# A minibinder on the strands and helix of dynein light chain

The binder covers a surface of dynein light chain from *Panagrolaimus davidi* made of several strands, their connecting loops and one face of a neighbouring helix. The structures and binding effects described here all come from computation, and none is measured.

Target sequence: MPKLYKLSEVRDGANAMSNGAKTQMSGEKFESAVRIIFEAIKIHSYPEEREWLEMCSRIRNEMKKLYPGSWHCIAYETKFYSIVESTSGDYMTVKLDDLYIELFRSH

Starting minibinder, 91 residues: GKVEIEVLPNNELMILVEQEEEDEEDIDVNVTVSKGIVAVRATVPPGGKIPMVLDLDAFIAIAEAEEEEEESKTFNLDELMKLAEELAKKQ

Backbone model:
Amino acid sequence: MPKLYKLSEVRDGANAMSNGAKTQMSGEKFESAVRIIFEAIKIHSYPEEREWLEMCSRIRNEMKKLYPGSWHCIAYETKFYSIVESTSGDYMTVKLDDLYIELFRSH
Amino acid sequence: GKVEIEVLPNNELMILVEQEEEDEEDIDVNVTVSKGIVAVRATVPPGGKIPMVLDLDAFIAIAEAEEEEEESKTFNLDELMKLAEELAKKQ
């Protein structure tokens, strides 16, 4: 069974620095994103394997429902060079052990 | 390694790059786009896996921005698998 995380752990992960980058969301948007990510991990990791693409898709789609725009989601478990840019300041990077999630809006 | 790219309903461009420990070379992912940006840029080593879900509208917008001087683009992974096989034949 893939590892699950508490809401507080996801929030803490979103406040951590990841690959030299830091979350730029705040307020209700930040809390909504944290909650959406928490639930997506829970939904798409039970009972056997983490459904990676479905997890990313859910995160992106749930954010888009609350905040119109072009949202993107990337997940990975190994450190590599990943650069995400958003001109809107809607960028969240979450670090949970060796799981990394990038959530951002380009438009 | 394995590369899967699909256009799905709800304007999703799904990209999965997955390598086995036995694979011999890194796989480079680019993307870029521009305007409101998107970027990405990753190198997937042997044993690595990176799933992505990007908003397809970002790519369509850049293709339709005639006034926007060639501001950017990039793509690759065989130009995102020939732009997801021409937008999945207009899904």

In the starting model, the binder's third strand, Lys49 to Asp55, pairs with a target strand through backbone hydrogen bonds to Cys73 and Ala75. The binder's second strand faces the target helix carrying Leu53, Ser57, Arg60 and Asn61, while a binder loop around Val38 lies over target His72, Ile74, Glu85 and Phe104. Each candidate is made from, and compared with, the best design so far, called the parent sequence. All substitutions are in the binder.

## The paired strand and its neighbours

The Asp55 to Glu variant is predicted to bind the target worse. At the end of the binder's third strand, Asp55 forms salt bridges with target Arg60 and Lys64, rests against Arg60 and Ser70, and makes a backbone hydrogen bond to His72. Glutamate keeps all of this except the packing against Arg60. Binder Glu12 also loses its packing there, and binder Leu16 leaves target Leu53. The charge is unchanged, so the extra methylene probably disturbs the local fit.

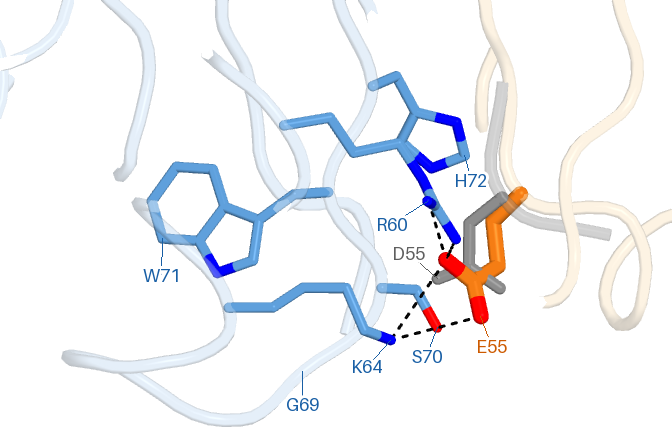
Asp55 to Glu near target Arg60, Lys64, Ser70 and His72, with the old side chain in gray, the new one in orange and target residues in blue. Only one of the repeated predictions is pictured each time, with dashes for its possible hydrogen bonds; a bond that most other predictions lack is treated as absent in the text.

Once Val38 is changed to Gln, the modelled interaction with the target is undermined. This loop valine sits against the rings of target His72 and Phe104, whereas glutamine only grazes Glu85. Binder Lys49 also loses contact with target Trp52. The aromatic patch seems to suit a compact nonpolar group better than a flexible amide.

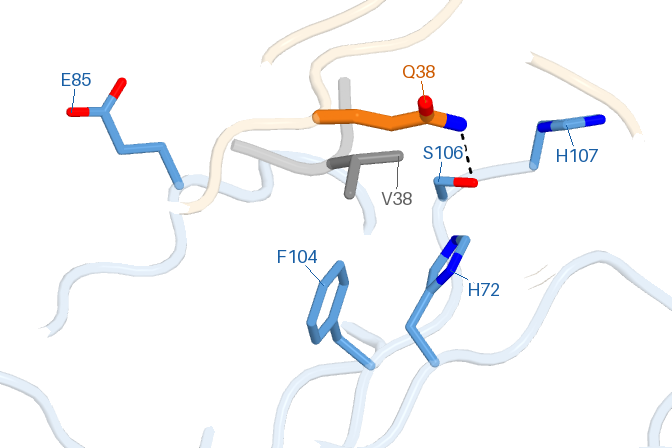
Val38 to Gln, with target His72, Glu85 and Phe104.

If Ile50 to Phe, Met52 to Glu and Asp55 to Gly are made together, the binder is expected to bind far worse. In the parent sequence, Ile50 lies against target Ile74 and Tyr76, and binder Met52 also covers Ile74. The candidate cannot be placed reliably, so its contacts are unknown. Glycine cannot supply the aspartate's salt bridges, and a charge beside target Ile74 could be costly, but the effects cannot be separated.

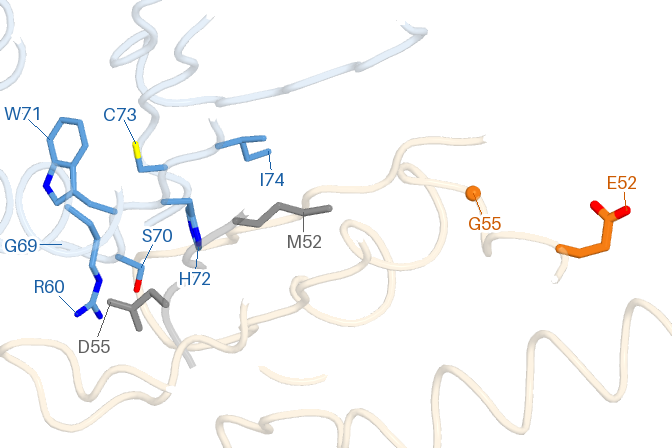
Asp55 to Gly and Met52 to Glu, laid onto the parent's pose beside target Arg60, Ser70, His72 and Ile74.

The Ala58 to Pro variant binds the target better in the prediction. Alanine, in the binder's first helix, only skims target Ser70, His72 and Ser106, while proline settles against Ser70 and His72. Its ring adds nonpolar surface and may also steady the backbone just beyond the paired strand. This candidate becomes the parent sequence.

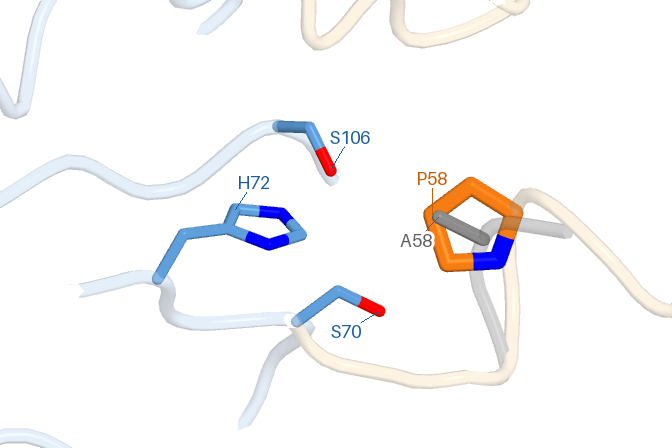
Ala58 to Pro, with target Ser70, His72 and Ser106.

## The long loop and the polar contacts at the target helix

With Ile37 changed to Ser, the computed interaction stays about as it is in the parent sequence. The loop isoleucine leans on target Thr87, and serine makes only glancing contact with Thr87 and Ser106. That packing appears to contribute little, and the substitution is not carried forward.

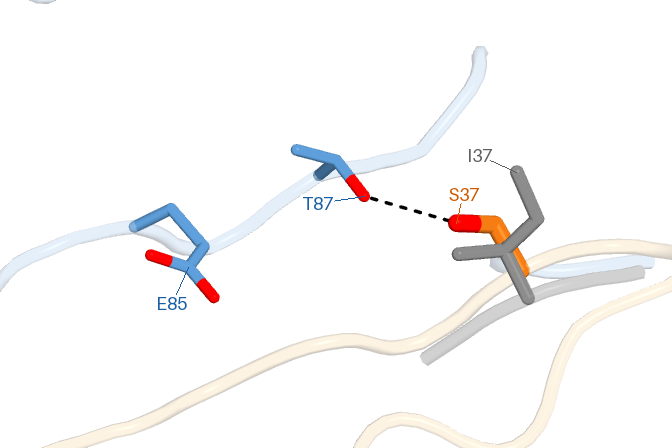
Ile37 to Ser, with target Glu85 and Thr87.

If Glu12 to Met, Ala42 to Leu and Asp55 to Glu are combined, predicted binding is far worse. Glu12, on the binder's second strand, normally hydrogen-bonds to target Ser57 and Asn61 and forms a salt bridge with Arg60, a network methionine cannot reproduce. Binder Ala42 touches target Phe80 from the loop. No dependable arrangement emerges for this candidate. Glu55 is already unfavorable alone, and the larger loss suggests a further cost from one or both of the other substitutions.

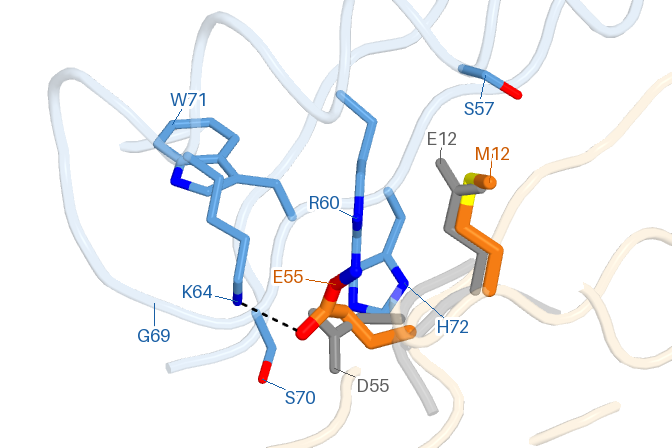
Asp55 to Glu and Glu12 to Met, with target Ser57, Arg60, Lys64 and His72.

The Lys35 to Pro variant is predicted to bind about as well as the parent sequence, which stays in place. Neither residue makes lasting contact with the target, and the loop apparently tolerates proline's restricted backbone.

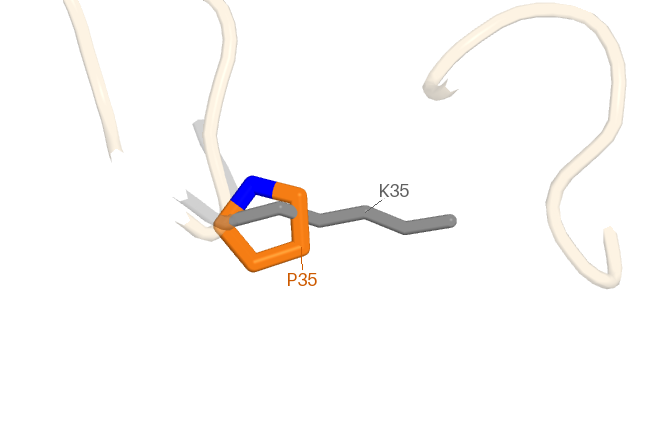
Lys35 to Pro, with no target residue close enough to draw.

Once Glu12 to Gln, Arg41 to Val and Leu54 to Arg are made, the modelled interaction is severely undermined. In the parent sequence, Arg41 shares a backbone hydrogen bond with target Ile83, and binder Leu54 rests on target His72. The candidate's position on the target is uncertain. Glutamine removes a negative partner for target Arg60, and the new arginine puts a charge at a packing position. Either could matter, as could the loop change.

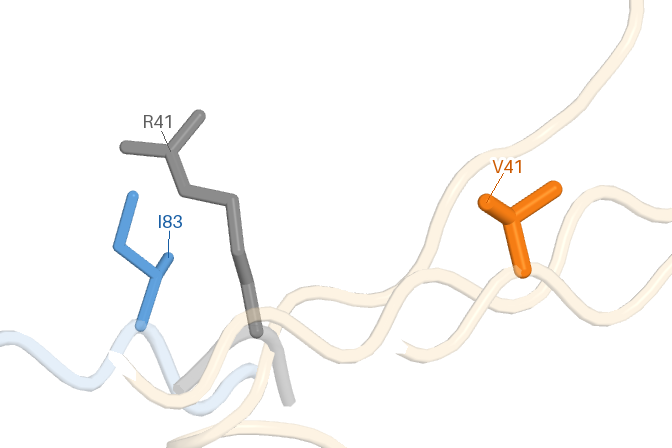
Arg41 to Val, laid onto the parent's pose beside target Ile83.

If Ile37 becomes Gly, the binder is expected to bind about equally well. Packing against target Thr87 gives way to faint contacts with Ser86, Ser106 and His107. As with serine, the result suggests that this position needs no bulky side chain. The parent sequence is retained.

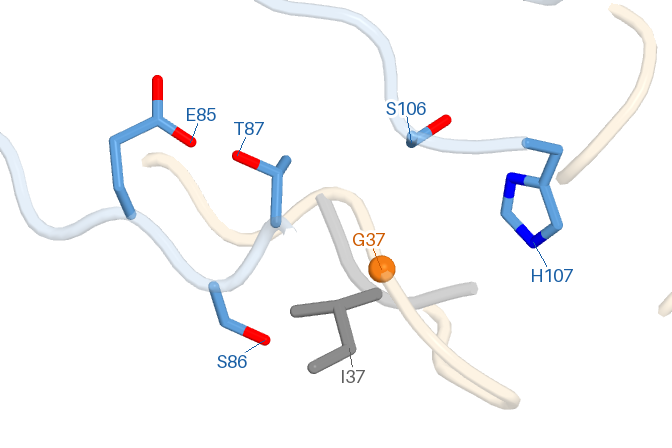
Ile37 to Gly, with target Ser86, Thr87, Ser106 and His107.

The Ala39 to Asp variant also binds about as well in the computation. The loop alanine touches target Glu85, while aspartate spreads across Val84, Glu85 and Ser86 and hydrogen-bonds to the Ser86 backbone. The cost of holding a carboxylate near target Glu85 may cancel the added contacts. The substitution is not kept.

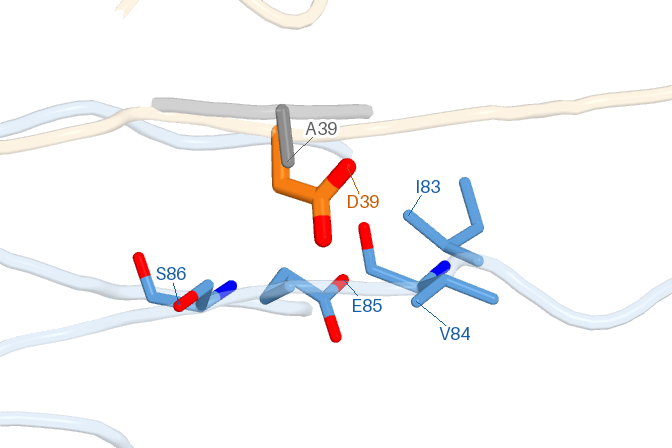
Ala39 to Asp, with target Val84, Glu85 and Ser86.

Once Leu16 to Ser, Ala39 to Val and Pro58 to Ala are made, the predicted interaction is greatly weakened. All three positions go from close packing to marginal contact: binder Ser16 with target Leu53, binder Val39 with target Val84 and Glu85, and binder Ala58 with target His72. Binder Asp55 also loses a hydrogen bond to target Ser70. Reversing the favorable proline probably explains part of the loss, though no share can be assigned.

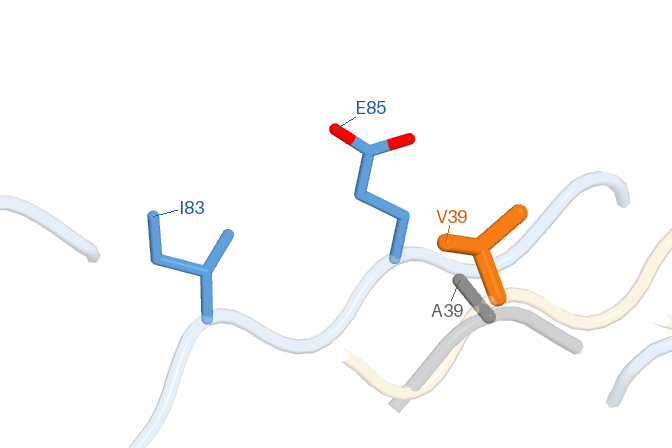
Ala39 to Val, with target Ile83 and Glu85.

If Glu12 is replaced by Val, the binder is predicted to bind worse. Valine still touches target Arg60, but the salt bridge and the hydrogen bonds to Ser57 and Asn61 disappear. Binder Asp55 meanwhile exchanges its hydrogen bond to target Ser70 for a backbone bond with Trp71. This single substitution suggests that the polar part of the target helix needs more than nonpolar contact.

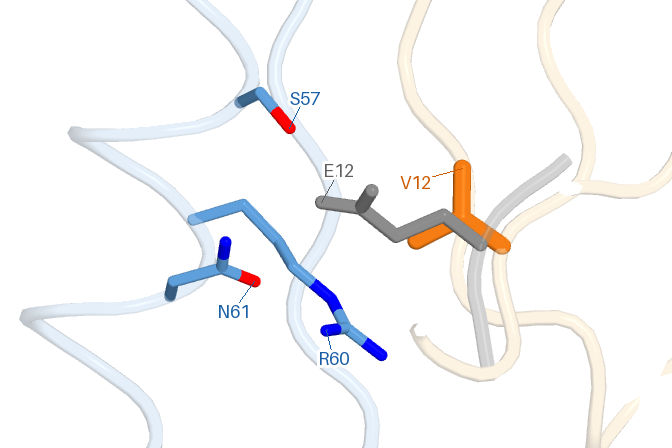
Glu12 to Val, with target Ser57, Arg60 and Asn61.

## The middle of the paired strand and surrounding positions

The variant carrying Ala42 to Glu, Met52 to Phe and Asp57 to Leu is computed to bind far worse. The original binder residues meet target Phe80, Ile74 and, only lightly, Ser70, respectively. A charge near an aromatic ring or a rigid ring in place of flexible methionine might fit poorly, but without a trustworthy model of the complex the cause stays open.

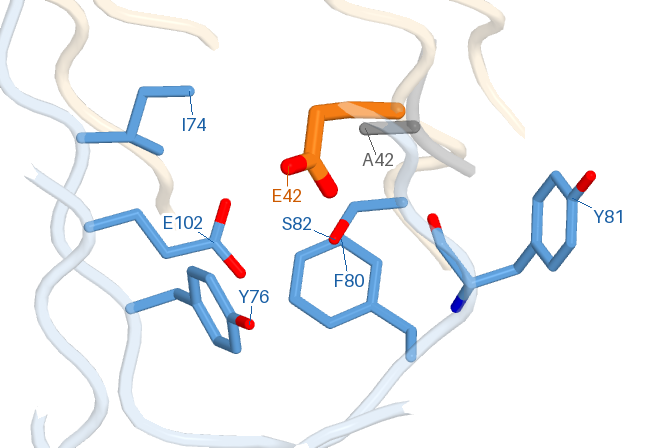
Ala42 to Glu, with target Ile74, Tyr76, Phe80 and Tyr81.

Once Asn10 to Leu, Glu12 to Gln and Val53 to Asp are made, the predicted interaction is sharply undermined. Binder Asn10 normally makes a backbone hydrogen bond to target Arg60. Binder Val53 nestles against target Cys56 and Ser57 while its backbone pairs with Cys73. The new contacts cannot be established. Burying aspartate in the strand pairing and neutralizing position 12 are both plausible costs, but neither is tested alone.

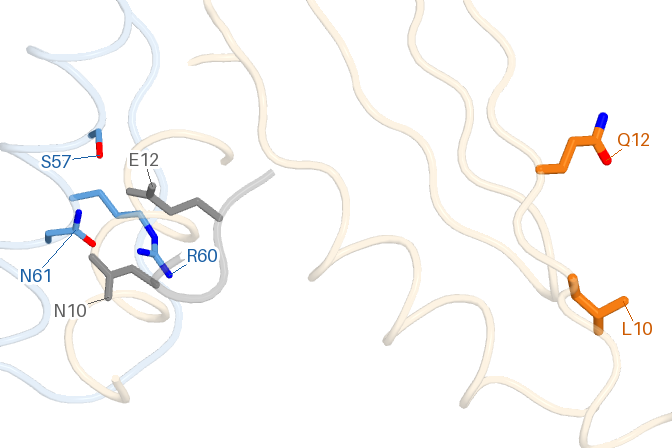
Glu12 to Gln and Asn10 to Leu, laid onto the parent's pose beside target Ser57, Arg60 and Asn61.

If Glu20 to Asp, Lys35 to Pro and Pro51 to Leu are made, the binder is expected to bind better. Loop positions 20 and 35 have no persistent target contact before or after. Binder Leu51 keeps proline's contacts with target Trp52 and Leu53 and its backbone bond with Ala75, but its side chain meets Cys56 instead of Ala75. Binder Lys49 gains a backbone bond with target Glu77, and binder Ala39 reaches target Ser86. Binder Leu8 replaces Leu16 against target Leu53, while binder Asp55 loses its packing against target Arg60 and its hydrogen bond to Ser70.

Leucine is the likeliest contributor, since it suits a strand better than proline and Lys35 to Pro alone changes little, but no candidate isolates it. All three substitutions enter the parent sequence.

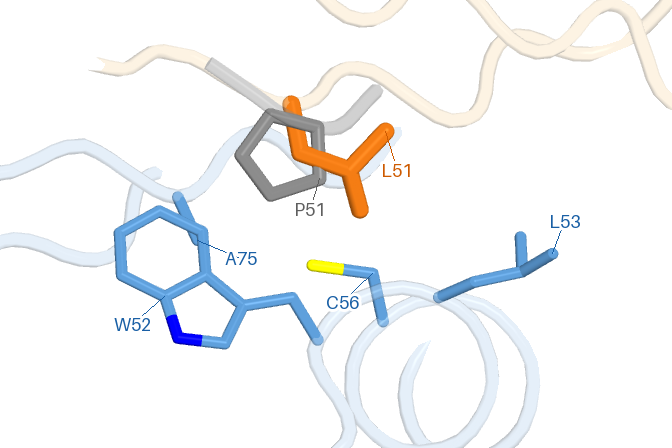
Pro51 to Leu, with target Trp52, Leu53, Cys56 and Ala75.

## Around the loops and the target's tyrosines

The variant with Leu16 to Phe, Ile37 to Ser and Ala63 to Glu is predicted to bind about as well and is not adopted. Binder positions 16 and 63 make no consistent target contact in either design. Binder Ile37 now rests on target Ser86, whereas serine only brushes Glu85 and Ser106. The backbone bond between binder Lys49 and target Glu77 is lost without evident cost.

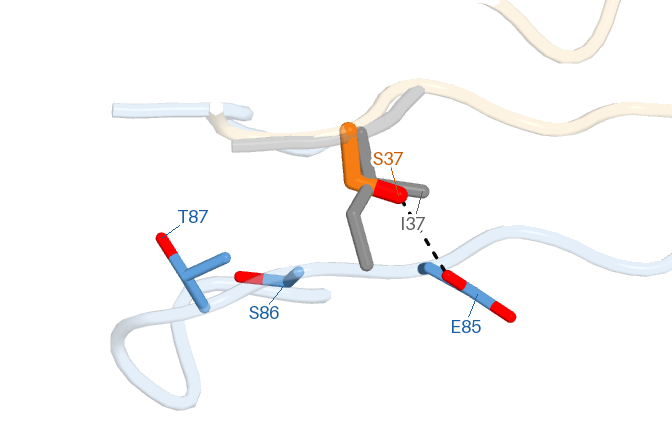
Ile37 to Ser, with target Glu85, Ser86 and Thr87.

Once Ile37 to Ser is made alone in this parent sequence, the modelled interaction is preserved. Contact shifts from target Ser86 to Thr87, again suggesting a permissive position beside a polar target loop. Isoleucine stays.

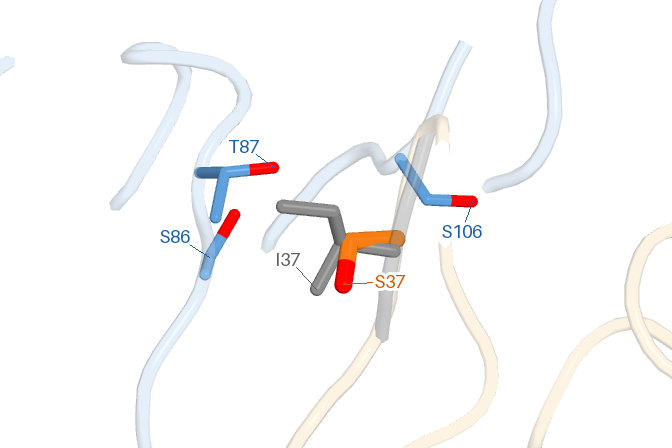
Ile37 to Ser, with target Ser86, Thr87 and Ser106.

If Asp78 becomes Glu, the binder is expected to bind about equally well. The substitution conserves charge in a loop position that does not engage the target with either residue. It is not carried forward.

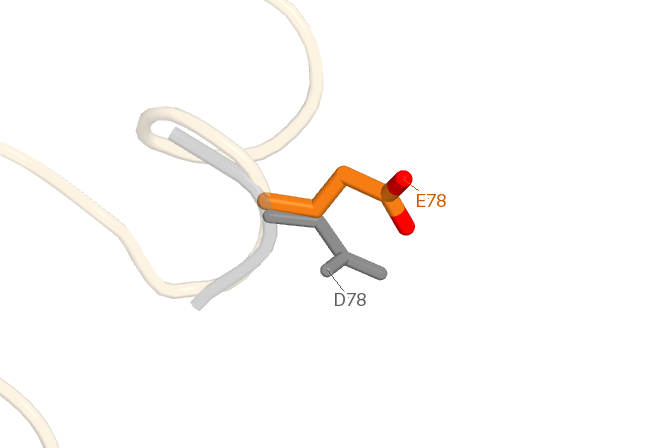
Asp78 to Glu, with no target residue near enough to show.

The Ile50 to Leu variant binds about as well in the prediction, leaving the parent sequence unchanged. On the paired strand, isoleucine contacts target Ile74, Tyr76 and Tyr81, while leucine retains only Tyr76. A similarly sized aliphatic group against that tyrosine may be sufficient.

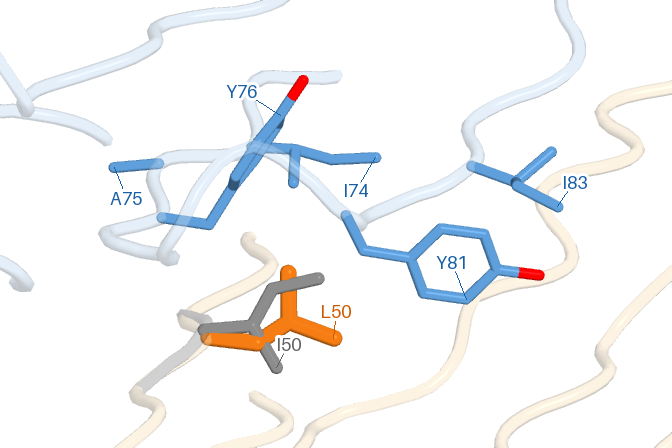
Ile50 to Leu, with target Ile74, Tyr76 and Tyr81.

## The whole interface

The best design overall carries Glu20 to Asp, Lys35 to Pro, Pro51 to Leu and Ala58 to Pro. It is predicted to bind far better than the starting design, and its interface is modelled with confidence.

Final sequence: GKVEIEVLPNNELMILVEQDEEDEEDIDVNVTVSPGIVAVRATVPPGGKILMVLDLDPFIAIAEAEEEEEESKTFNLDELMKLAEELAKKQ

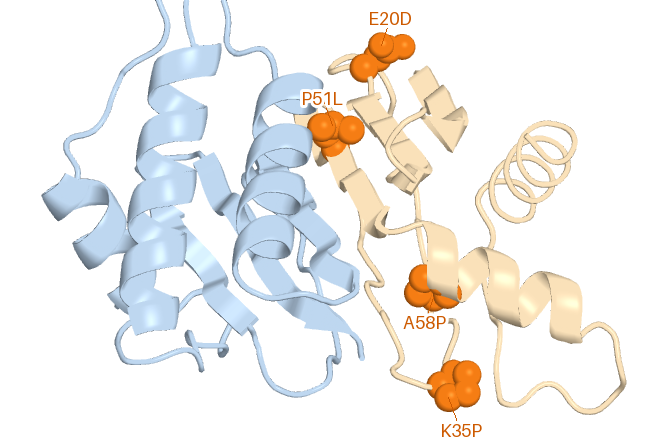
The final complex, with the target in pale blue, the binder in pale orange and side chains that differ from the start as orange spheres.

The predictions favor a binder strand that pairs with the target backbone at Cys73 and Ala75 and stays nonpolar from binder positions 50 to 54. Isoleucine or leucine serves at 50, against target Tyr76. In the best design, binder Leu51 and Val53 face the target helix around Trp52, Leu53 and Cys56, while binder Met52 and Leu54 cover target Ile74 and His72. The evidence for positions 51 to 54 comes only from combined substitutions.

Single substitutions support binder Glu12 for target Ser57, Arg60 and Asn61, and the short acidic binder Asp55 for target Arg60 and Lys64. They also favor compact, nonpolar Val38 in the binder against target Phe104, and binder Pro58 near target Ser70 and His72. Binder positions 35, 37 and 78 tolerate the changes tried, and extra contacts from aspartate at 39 bring no computed gain. The predictions argue against removing the carboxylate at 12, lengthening it at 55, placing a long polar side chain at 38 and, less certainly, putting charges at positions 52 to 54.